A tryptophan in a surface loop was the most distinctive residue of the site, which also took in neighbouring loops and a helical face bearing phenylalanines and arginines. The target was a heme-binding protein from Actinomycetes, and the binder was a nanobody (VHH). All structures were computed, and every binding outcome is a prediction drawn from a modelled interface, not a measurement.

Target sequence: MTQQQPFTVIRIYPDFELRHYPKYVLVQAAIESNFATGANLGFRPLFRFITGDNATSTKYSMTAPVIQEEKGATSQVVSFVLPDGVDEATVPLPRDGTVTITRVAPHEAAVQAFSGGWKEKRVRERASRLLIAVRREGLSPRGTPYFARFDPPWKPGFLKHNEVLVRLDSTE

Starting nanobody: QVQLVESGGGLVQPGGRLRLSCAASGFDFSSALMQWYRQSPGTERELVAAIISYIDYTDYGDSVKGRFTISRDNAKTTVYLEMNSLKPEDTATYYCSAFTPRDDYWGRGTQVTVSS

Structure prediction before any mutation:
Amino acid sequence: MTQQQPFTVIRIYPDFELRHYPKYVLVQAAIESNFATGANLGFRPLFRFITGDNATSTKYSMTAPVIQEEKGATSQVVSFVLPDGVDEATVPLPRDGTVTITRVAPHEAAVQAFSGGWKEKRVRERASRLLIAVRREGLSPRGTPYFARFDPPWKPGFLKHNEVLVRLDSTE
Amino acid sequence: QVQLVESGGGLVQPGGRLRLSCAASGFDFSSALMQWYRQSPGTERELVAAIISYIDYTDYGDSVKGRFTISRDNAKTTVYLEMNSLKPEDTATYYCSAFTPRDDYWGRGTQVTVSS
Repeated sequence: MTQQQPFTVIRIYPDFELRHYPKYVLVQAAIESNFATGANLGFRPLFRFITGDNATSTKYSMTAPVIQEEKGATSQVVSFVLPDGVDEATVPLPRDGTVTITRVAPHEAAVQAFSGGWKEKRVRERASRLLIAVRREGLSPRGTPYFARFDPPWKPGFLKHNEVLVRLDSTE
Repeated sequence: QVQLVESGGGLVQPGGRLRLSCAASGFDFSSALMQWYRQSPGTERELVAAIISYIDYTDYGDSVKGRFTISRDNAKTTVYLEMNSLKPEDTATYYCSAFTPRDDYWGRGTQVTVSS
């Protein structure tokens, strides 16, 4: 069974779930593609890293979800989340120049589950709806929405379990 | 020089059993995601089962869960598909596939026919 990124549920709102995410480490691939194809193109460089294509030949378990952020119309960042309990200080440098390691501090996020395709128009609509819902509840988004895929591209039902997320400002 | 050679297909009656094998060579088996796909005439190719060689990870298509079992022998660089309680809708060409750090590779396929 694939390990999932840990979180705790703080509160359930009508249109989203408020969660706390403890700190985590991302392996990120910068991909020149549209949003719909980004996950497929990003998957191999990230798979290469977790199977030992790094400075110490270290292998990591595959986890869920795979995270995707749009950085521009043709620019995507796709990320694997390293398993819970990985010592951040021991994470090796990647060999692939398109791959980077990012350490993420604990944060809150608003999260909405959805299913269906990842066409650009639908993705933007999901992101906009989440931002509107978050602001309606008096919460402050930090940055732009991002997306999580819980099924790998080769699994039947690949599009069944997805989430759109936005990080929130601390109250301070 | 990558080779994936499927074997073990054939004709079997409903409720029967088959064991497919996929002998792999020419790549690092320990860093591969090995998969079985199938395709019937007029349909899209679909995932049947997947296994990662360096951790205990397996996954199955919904239509075969509980009936099929994927396994591997790392010393022989071979992946197996144990098919039990076979049904006519399992009739298809079954393909072995390797998703590796370098590329995707496919076997030629082996035919499985489930018929009275």

Residues are numbered sequentially along each chain, not by an antibody scheme. At the start, binder L33, Q35 and L47 lay against target W154, while CDR3 met the target helix at F43, R44, F47 and R48. Each mutant was made from the running best, initially this starting design, and compared with it.

## D59S and R102S

Binder D59 in CDR2 formed a salt bridge with target K155, while R102 in CDR3 only grazed target R44. With both changed to serine, predicted affinity was lower. The mutant could not be placed reliably on the target. Loss of the salt bridge was a plausible cause, but the two mutations were not separated.

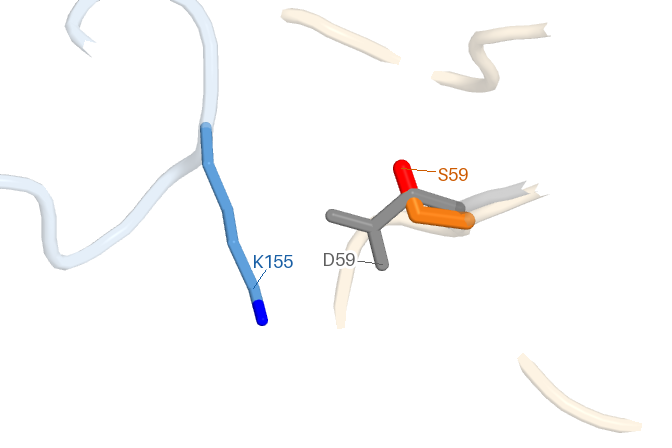
D59S near target K155, with the mutant laid onto the earlier pose, the old side chain in gray, the new one in orange and the target in blue. These views use one predicted model apiece and draw its polar contacts as dashes; the text follows the consensus of the predictions, so the two can differ.

## I52T and F99S

Two hydrophobic binder residues became small and polar: I52 in CDR2, which brushed target M62, and F99 in CDR3, which rested on target F43, R44 and F47. The mutant was expected to be a weaker binder. Its binding position was uncertain. Removing a ring from the helical face probably cost nonpolar contact, although I52T may also have contributed.

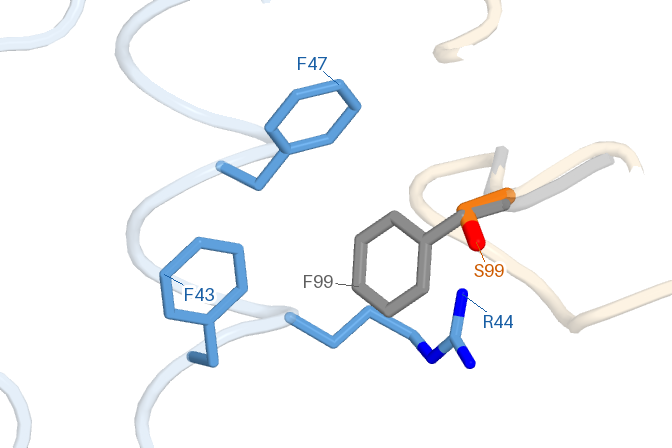
F99S overlaid on the earlier pose, with target F43, R44 and F47.

## S31F

S31F put a large aromatic side chain in CDR1, where serine had made marginal contact with target F47, T51 and K59. The modelled interface deteriorated. No dependable arrangement of the complex emerged, perhaps because there was too little room for the ring.

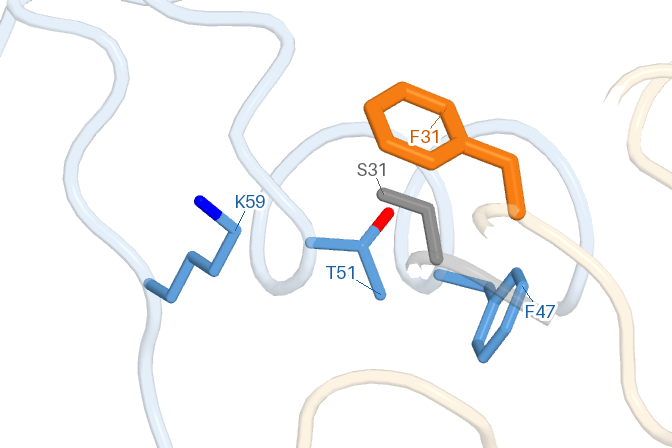
S31F beside target F47, T51 and K59.

## L33I

Binder L33 in CDR1, lying against target F47 and W154, was exchanged for its isomer isoleucine. Predicted affinity was higher, and the mutant became the running best. I33 kept both aromatic partners, and binder P101 gained contact with target F47. Branching closer to the backbone may have fitted this surface better and let CDR3 settle against the helix.

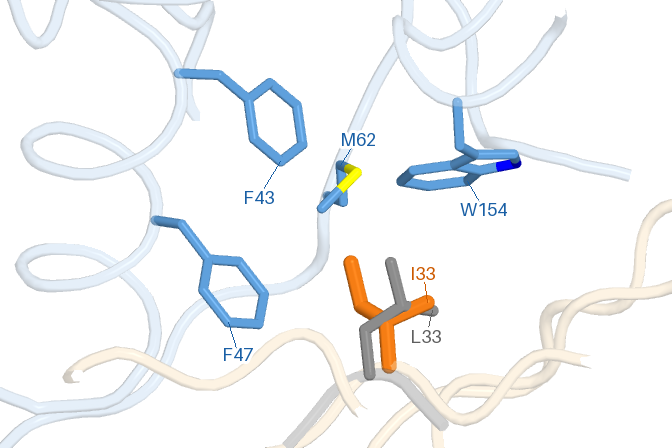
L33I among target F43, F47, M62 and W154.

## F99Q

F99Q replaced the binder ring that covered target F43, R44 and F47 with a polar amide. This mutant was expected to be a much weaker binder. It had no well-defined bound position. As a single mutation, it suggested more directly that the target's phenylalanines needed a nonpolar partner here.

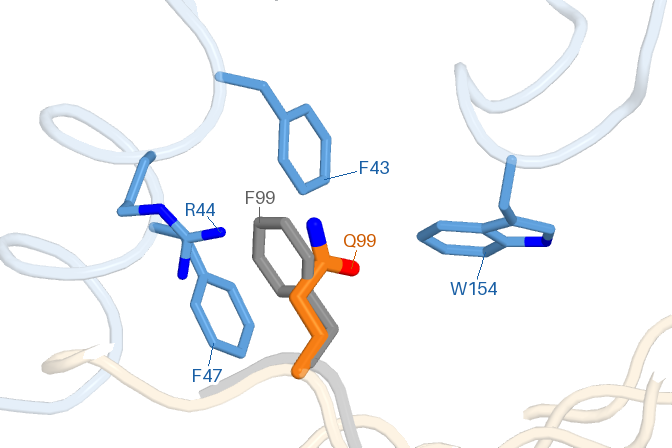
F99Q superposed on the earlier pose, with target F43, R44, F47 and W154.

## S53T and F99M

S53T altered a CDR2 residue with no consistent target contact, and F99M placed methionine where the ring had met target F43, R44 and F47. The modelled interface improved greatly, and both mutations were carried forward with L33I.

M99 lay against target F43 and P153, while T53 still had no stable partner. Binder S30 gained a backbone hydrogen bond to target K59, binder I33 reached target M62, and binder Y57 reached target M1, although binder P101 lost target F47. A flexible, nonpolar methionine may have allowed the whole nanobody to seat better. Threonine could also have shaped CDR2, so neither mutation could be credited alone.

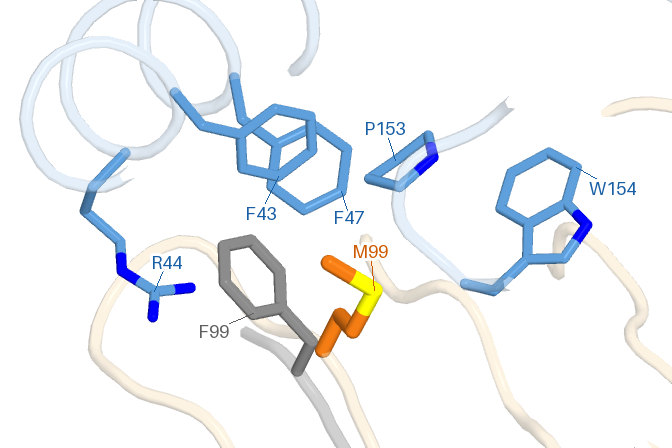
F99M with target F43, R44, F47, P153 and W154.

## M99E

The new binder methionine, in contact with target F43 and P153, was changed to glutamate. Predicted affinity was far lower. The complex could not be modelled with confidence. Although target R44 was nearby, any attraction to it was probably outweighed by the cost of burying a carboxylate among nonpolar groups, in line with the earlier polar replacements.

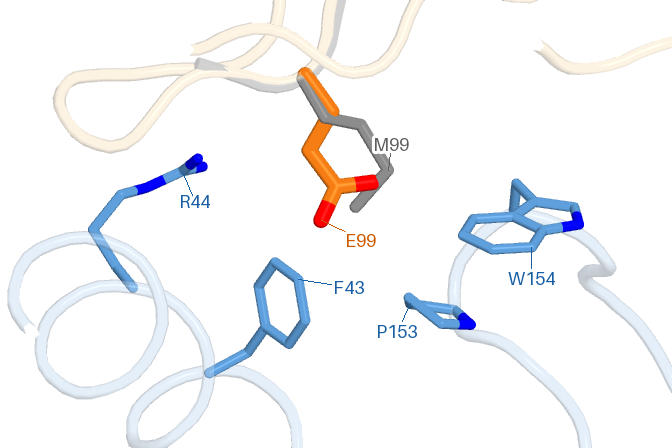
M99E laid onto the earlier pose, with target F43, R44, P153 and W154.

## I33L

I33L restored the original CDR1 residue at a position that now touched target F47, M62 and W154. The modelled interface deteriorated sharply. No reliable placement remained. The direction agreed with the earlier comparison of these isomers, and the larger effect suggested that shape here mattered more once T53 and M99 were present.

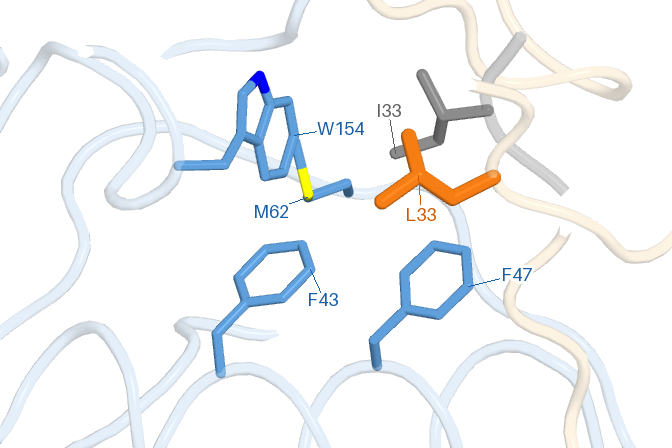
I33L with target F43, F47, M62 and W154.

## I55L

Binder I55 in CDR2, which rested on target S61, became leucine. Predicted affinity was essentially unchanged, and the running best kept isoleucine. L55 still met target S61. Elsewhere, binder I52 gained target W154 and binder I33 lost target M62. The position of the branch appeared to matter little at this site.

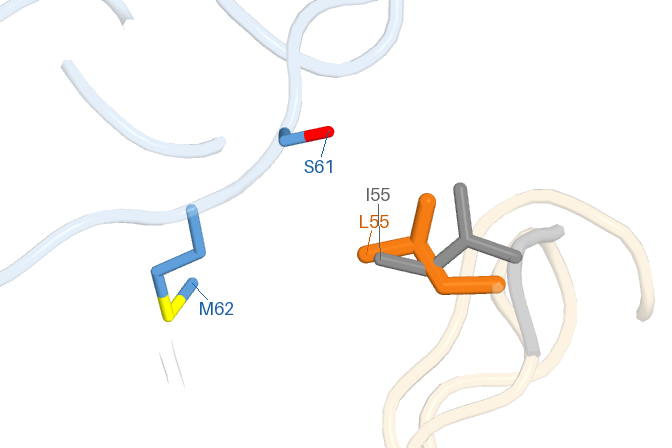
I55L next to target S61 and M62.

## T100K and D103N

Both mutations lay in CDR3, where the T100 backbone was hydrogen-bonded to target R44 and D103 only skimmed the same arginine. The double mutant was expected to be a far weaker binder. Its position on the target was unresolved. Adding a lysine and removing an acid made the loop more positive, which may have repelled target R44 and R48, but each mutation's share was unknown.

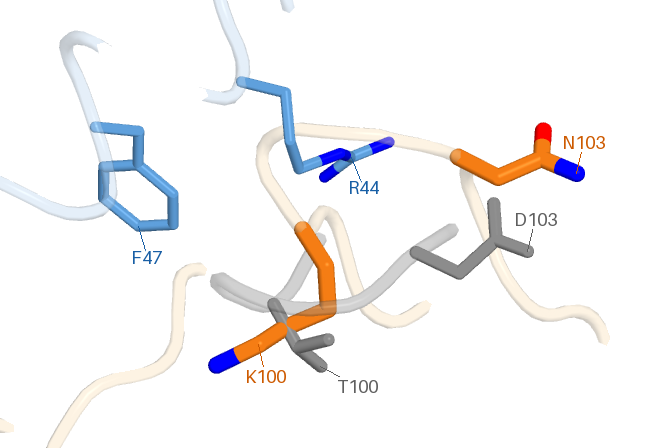
T100K and D103N overlaid on the earlier pose, with target R44 and F47.

## S30P

S30P introduced proline into CDR1 at a residue whose backbone was hydrogen-bonded to target K59. Predicted affinity was lower than for the running best. P30 made only glancing contact with that lysine, and binder Y54 also lost its packing there, while binder I52 gained target W154. Proline's restricted backbone probably disturbed the geometry of the hydrogen bond.

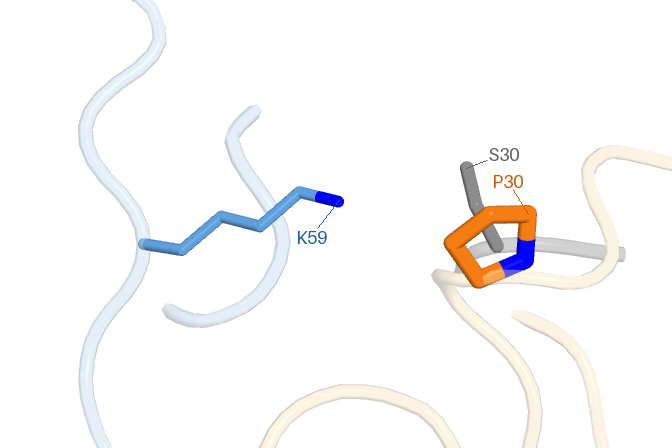
S30P beside target K59.

## I55M

Binder I55, still against target S61, was replaced with the longer, unbranched methionine. The mutant was expected to be a stronger binder and became the running best. M55 touched both S61 and M62 of the target, and binder Y54 and P101 each gained target F47. Binder I33, Y54 and D59 lost packing with target M62, K59 and W154, respectively. Since leucine had made no difference, the benefit probably came from methionine's reach and flexibility.

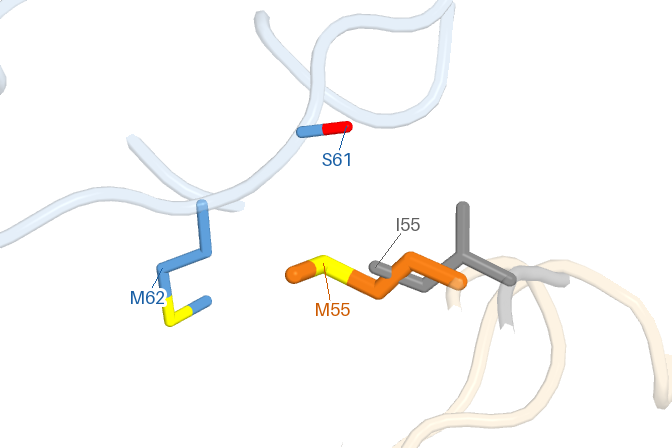
I55M with target S61 and M62.

## P101I

Isoleucine replaced binder P101 in CDR3, which lay against target F47 and R48 and hydrogen-bonded to that arginine through its backbone. The modelled interface deteriorated. I101 retained all these interactions, so the local contacts did not explain the result. A hydrogen bond between binder S30 and target K59 was lost, possibly because a less rigid CDR3 shifted the nanobody.

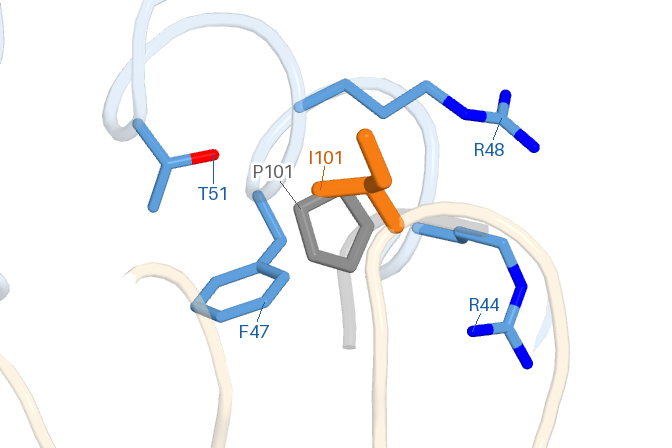
P101I alongside target R44, F47, R48 and T51.

## D59P

D59P put proline in place of the CDR2 aspartate that paired with target K155. Predicted affinity was much lower. No trustworthy bound arrangement was found. Both this mutant and the one containing D59S removed the acid, which supported a role for the salt bridge, although proline may also have distorted the backbone.

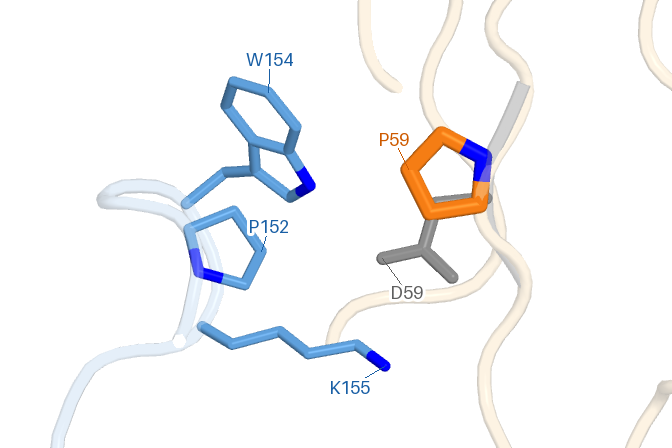
D59P superposed on the earlier pose, with target P152, W154 and K155.

## I52K

Binder I52 in CDR2, by now resting against target W154, was changed to lysine. The modelled interface deteriorated severely. The nanobody no longer took up a clear position, probably because a charged group was poorly accommodated in the nonpolar surroundings of target W154 and M62.

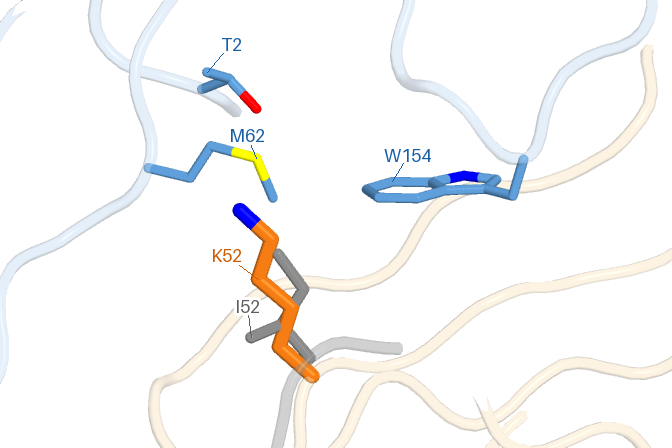
I52K near target T2, M62 and W154.

## P101M

P101M placed a flexible side chain where the binder proline contacted target F47 and R48. A weaker binder was expected from this change. M101 kept the backbone hydrogen bond and packing with target R48, but touched target D53 instead of F47. Together with P101I, this suggested that proline's compact, constraining ring offered something that hydrophobicity alone did not.

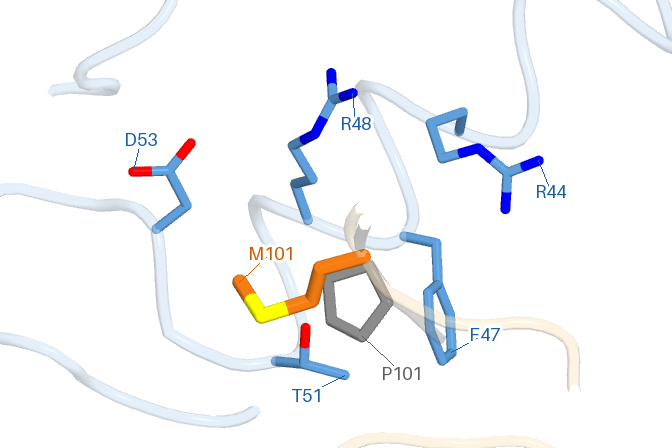
P101M with target R44, F47, R48, T51 and D53.

## I33R

Arginine was substituted for binder I33, which at this stage sat among target F43, F47 and W154. Predicted affinity was far below that of the running best. The mutant's placement was too uncertain to assign contacts. A long, charged side chain was probably both too large and too polar for this aromatic cluster.

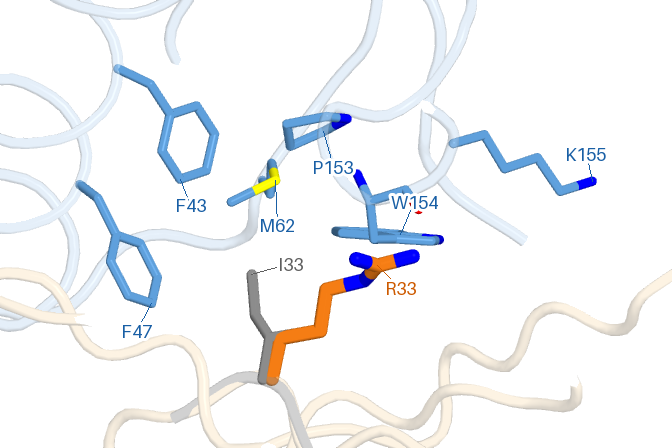
I33R laid onto the earlier pose, with target F43, F47, M62, P153, W154 and K155.

## Y54R

Y54R exchanged the CDR2 tyrosine that lay on target F47 and T51 for arginine. The mutant was expected to be a much weaker binder. R54 instead lay along target K59 and hydrogen-bonded to the backbone of target Y60, while binder S30 and S31 lost hydrogen bonds to target K59. The new contacts apparently could not repay the loss of aromatic packing and the disruption around the lysine.

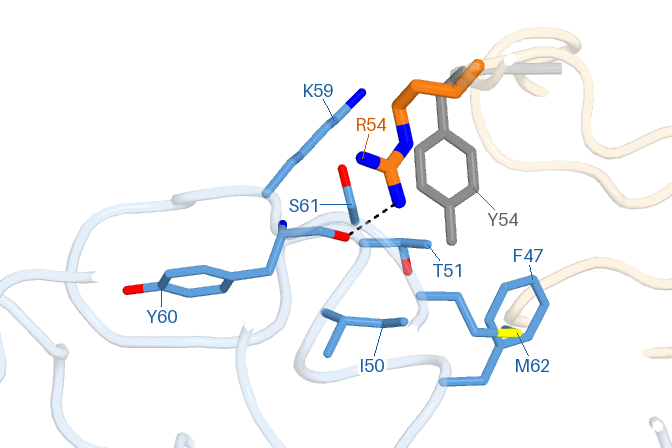
Y54R with target F47, I50, T51, K59, Y60, S61 and M62.

## The final design and the target's preferences

The best design overall carried L33I, S53T, I55M and F99M. Its predicted affinity was far higher than that of the starting nanobody, and its interface was modelled with confidence.

Final sequence: QVQLVESGGGLVQPGGRLRLSCAASGFDFSSAIMQWYRQSPGTERELVAAIITYMDYTDYGDSVKGRFTISRDNAKTTVYLEMNSLKPEDTATYYCSAMTPRDDYWGRGTQVTVSS

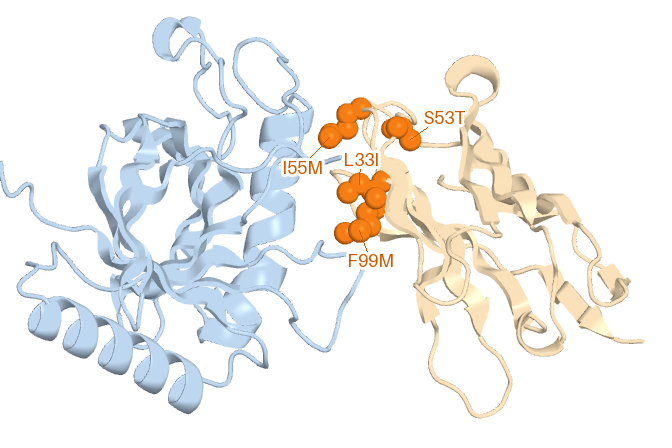
The whole final complex, with the target in pale blue, the binder in pale orange and the side chains that differ from the start as orange spheres.

The predictions favored a closely fitted nonpolar core over target F43, F47 and W154. On the binder, this meant isoleucine rather than leucine at 33, a hydrophobic residue at 52, tyrosine at 54 and a nonpolar side chain at 99, where methionine did best in combination with T53. Binder L47, A50 and Y57 further enclosed target W154, and binder Y37 hydrogen-bonded to its backbone, though none of these was varied. At binder position 55, methionine was favored and reached target S61 and M62.

Around that core, the predictions favored partners for the target's positive charges. Binder D59 paired with target K155, and the unvaried D104 with target R44. The backbones of binder T100 and P101 engaged target R44 and R48, with proline preferred at 101, and the small serines at binder positions 30 and 31 hydrogen-bonded to target K59. The predictions disfavored polar or charged residues in the core, a bulky ring at 31, proline at 30 or 59, and the paired mutations that made CDR3 more positive.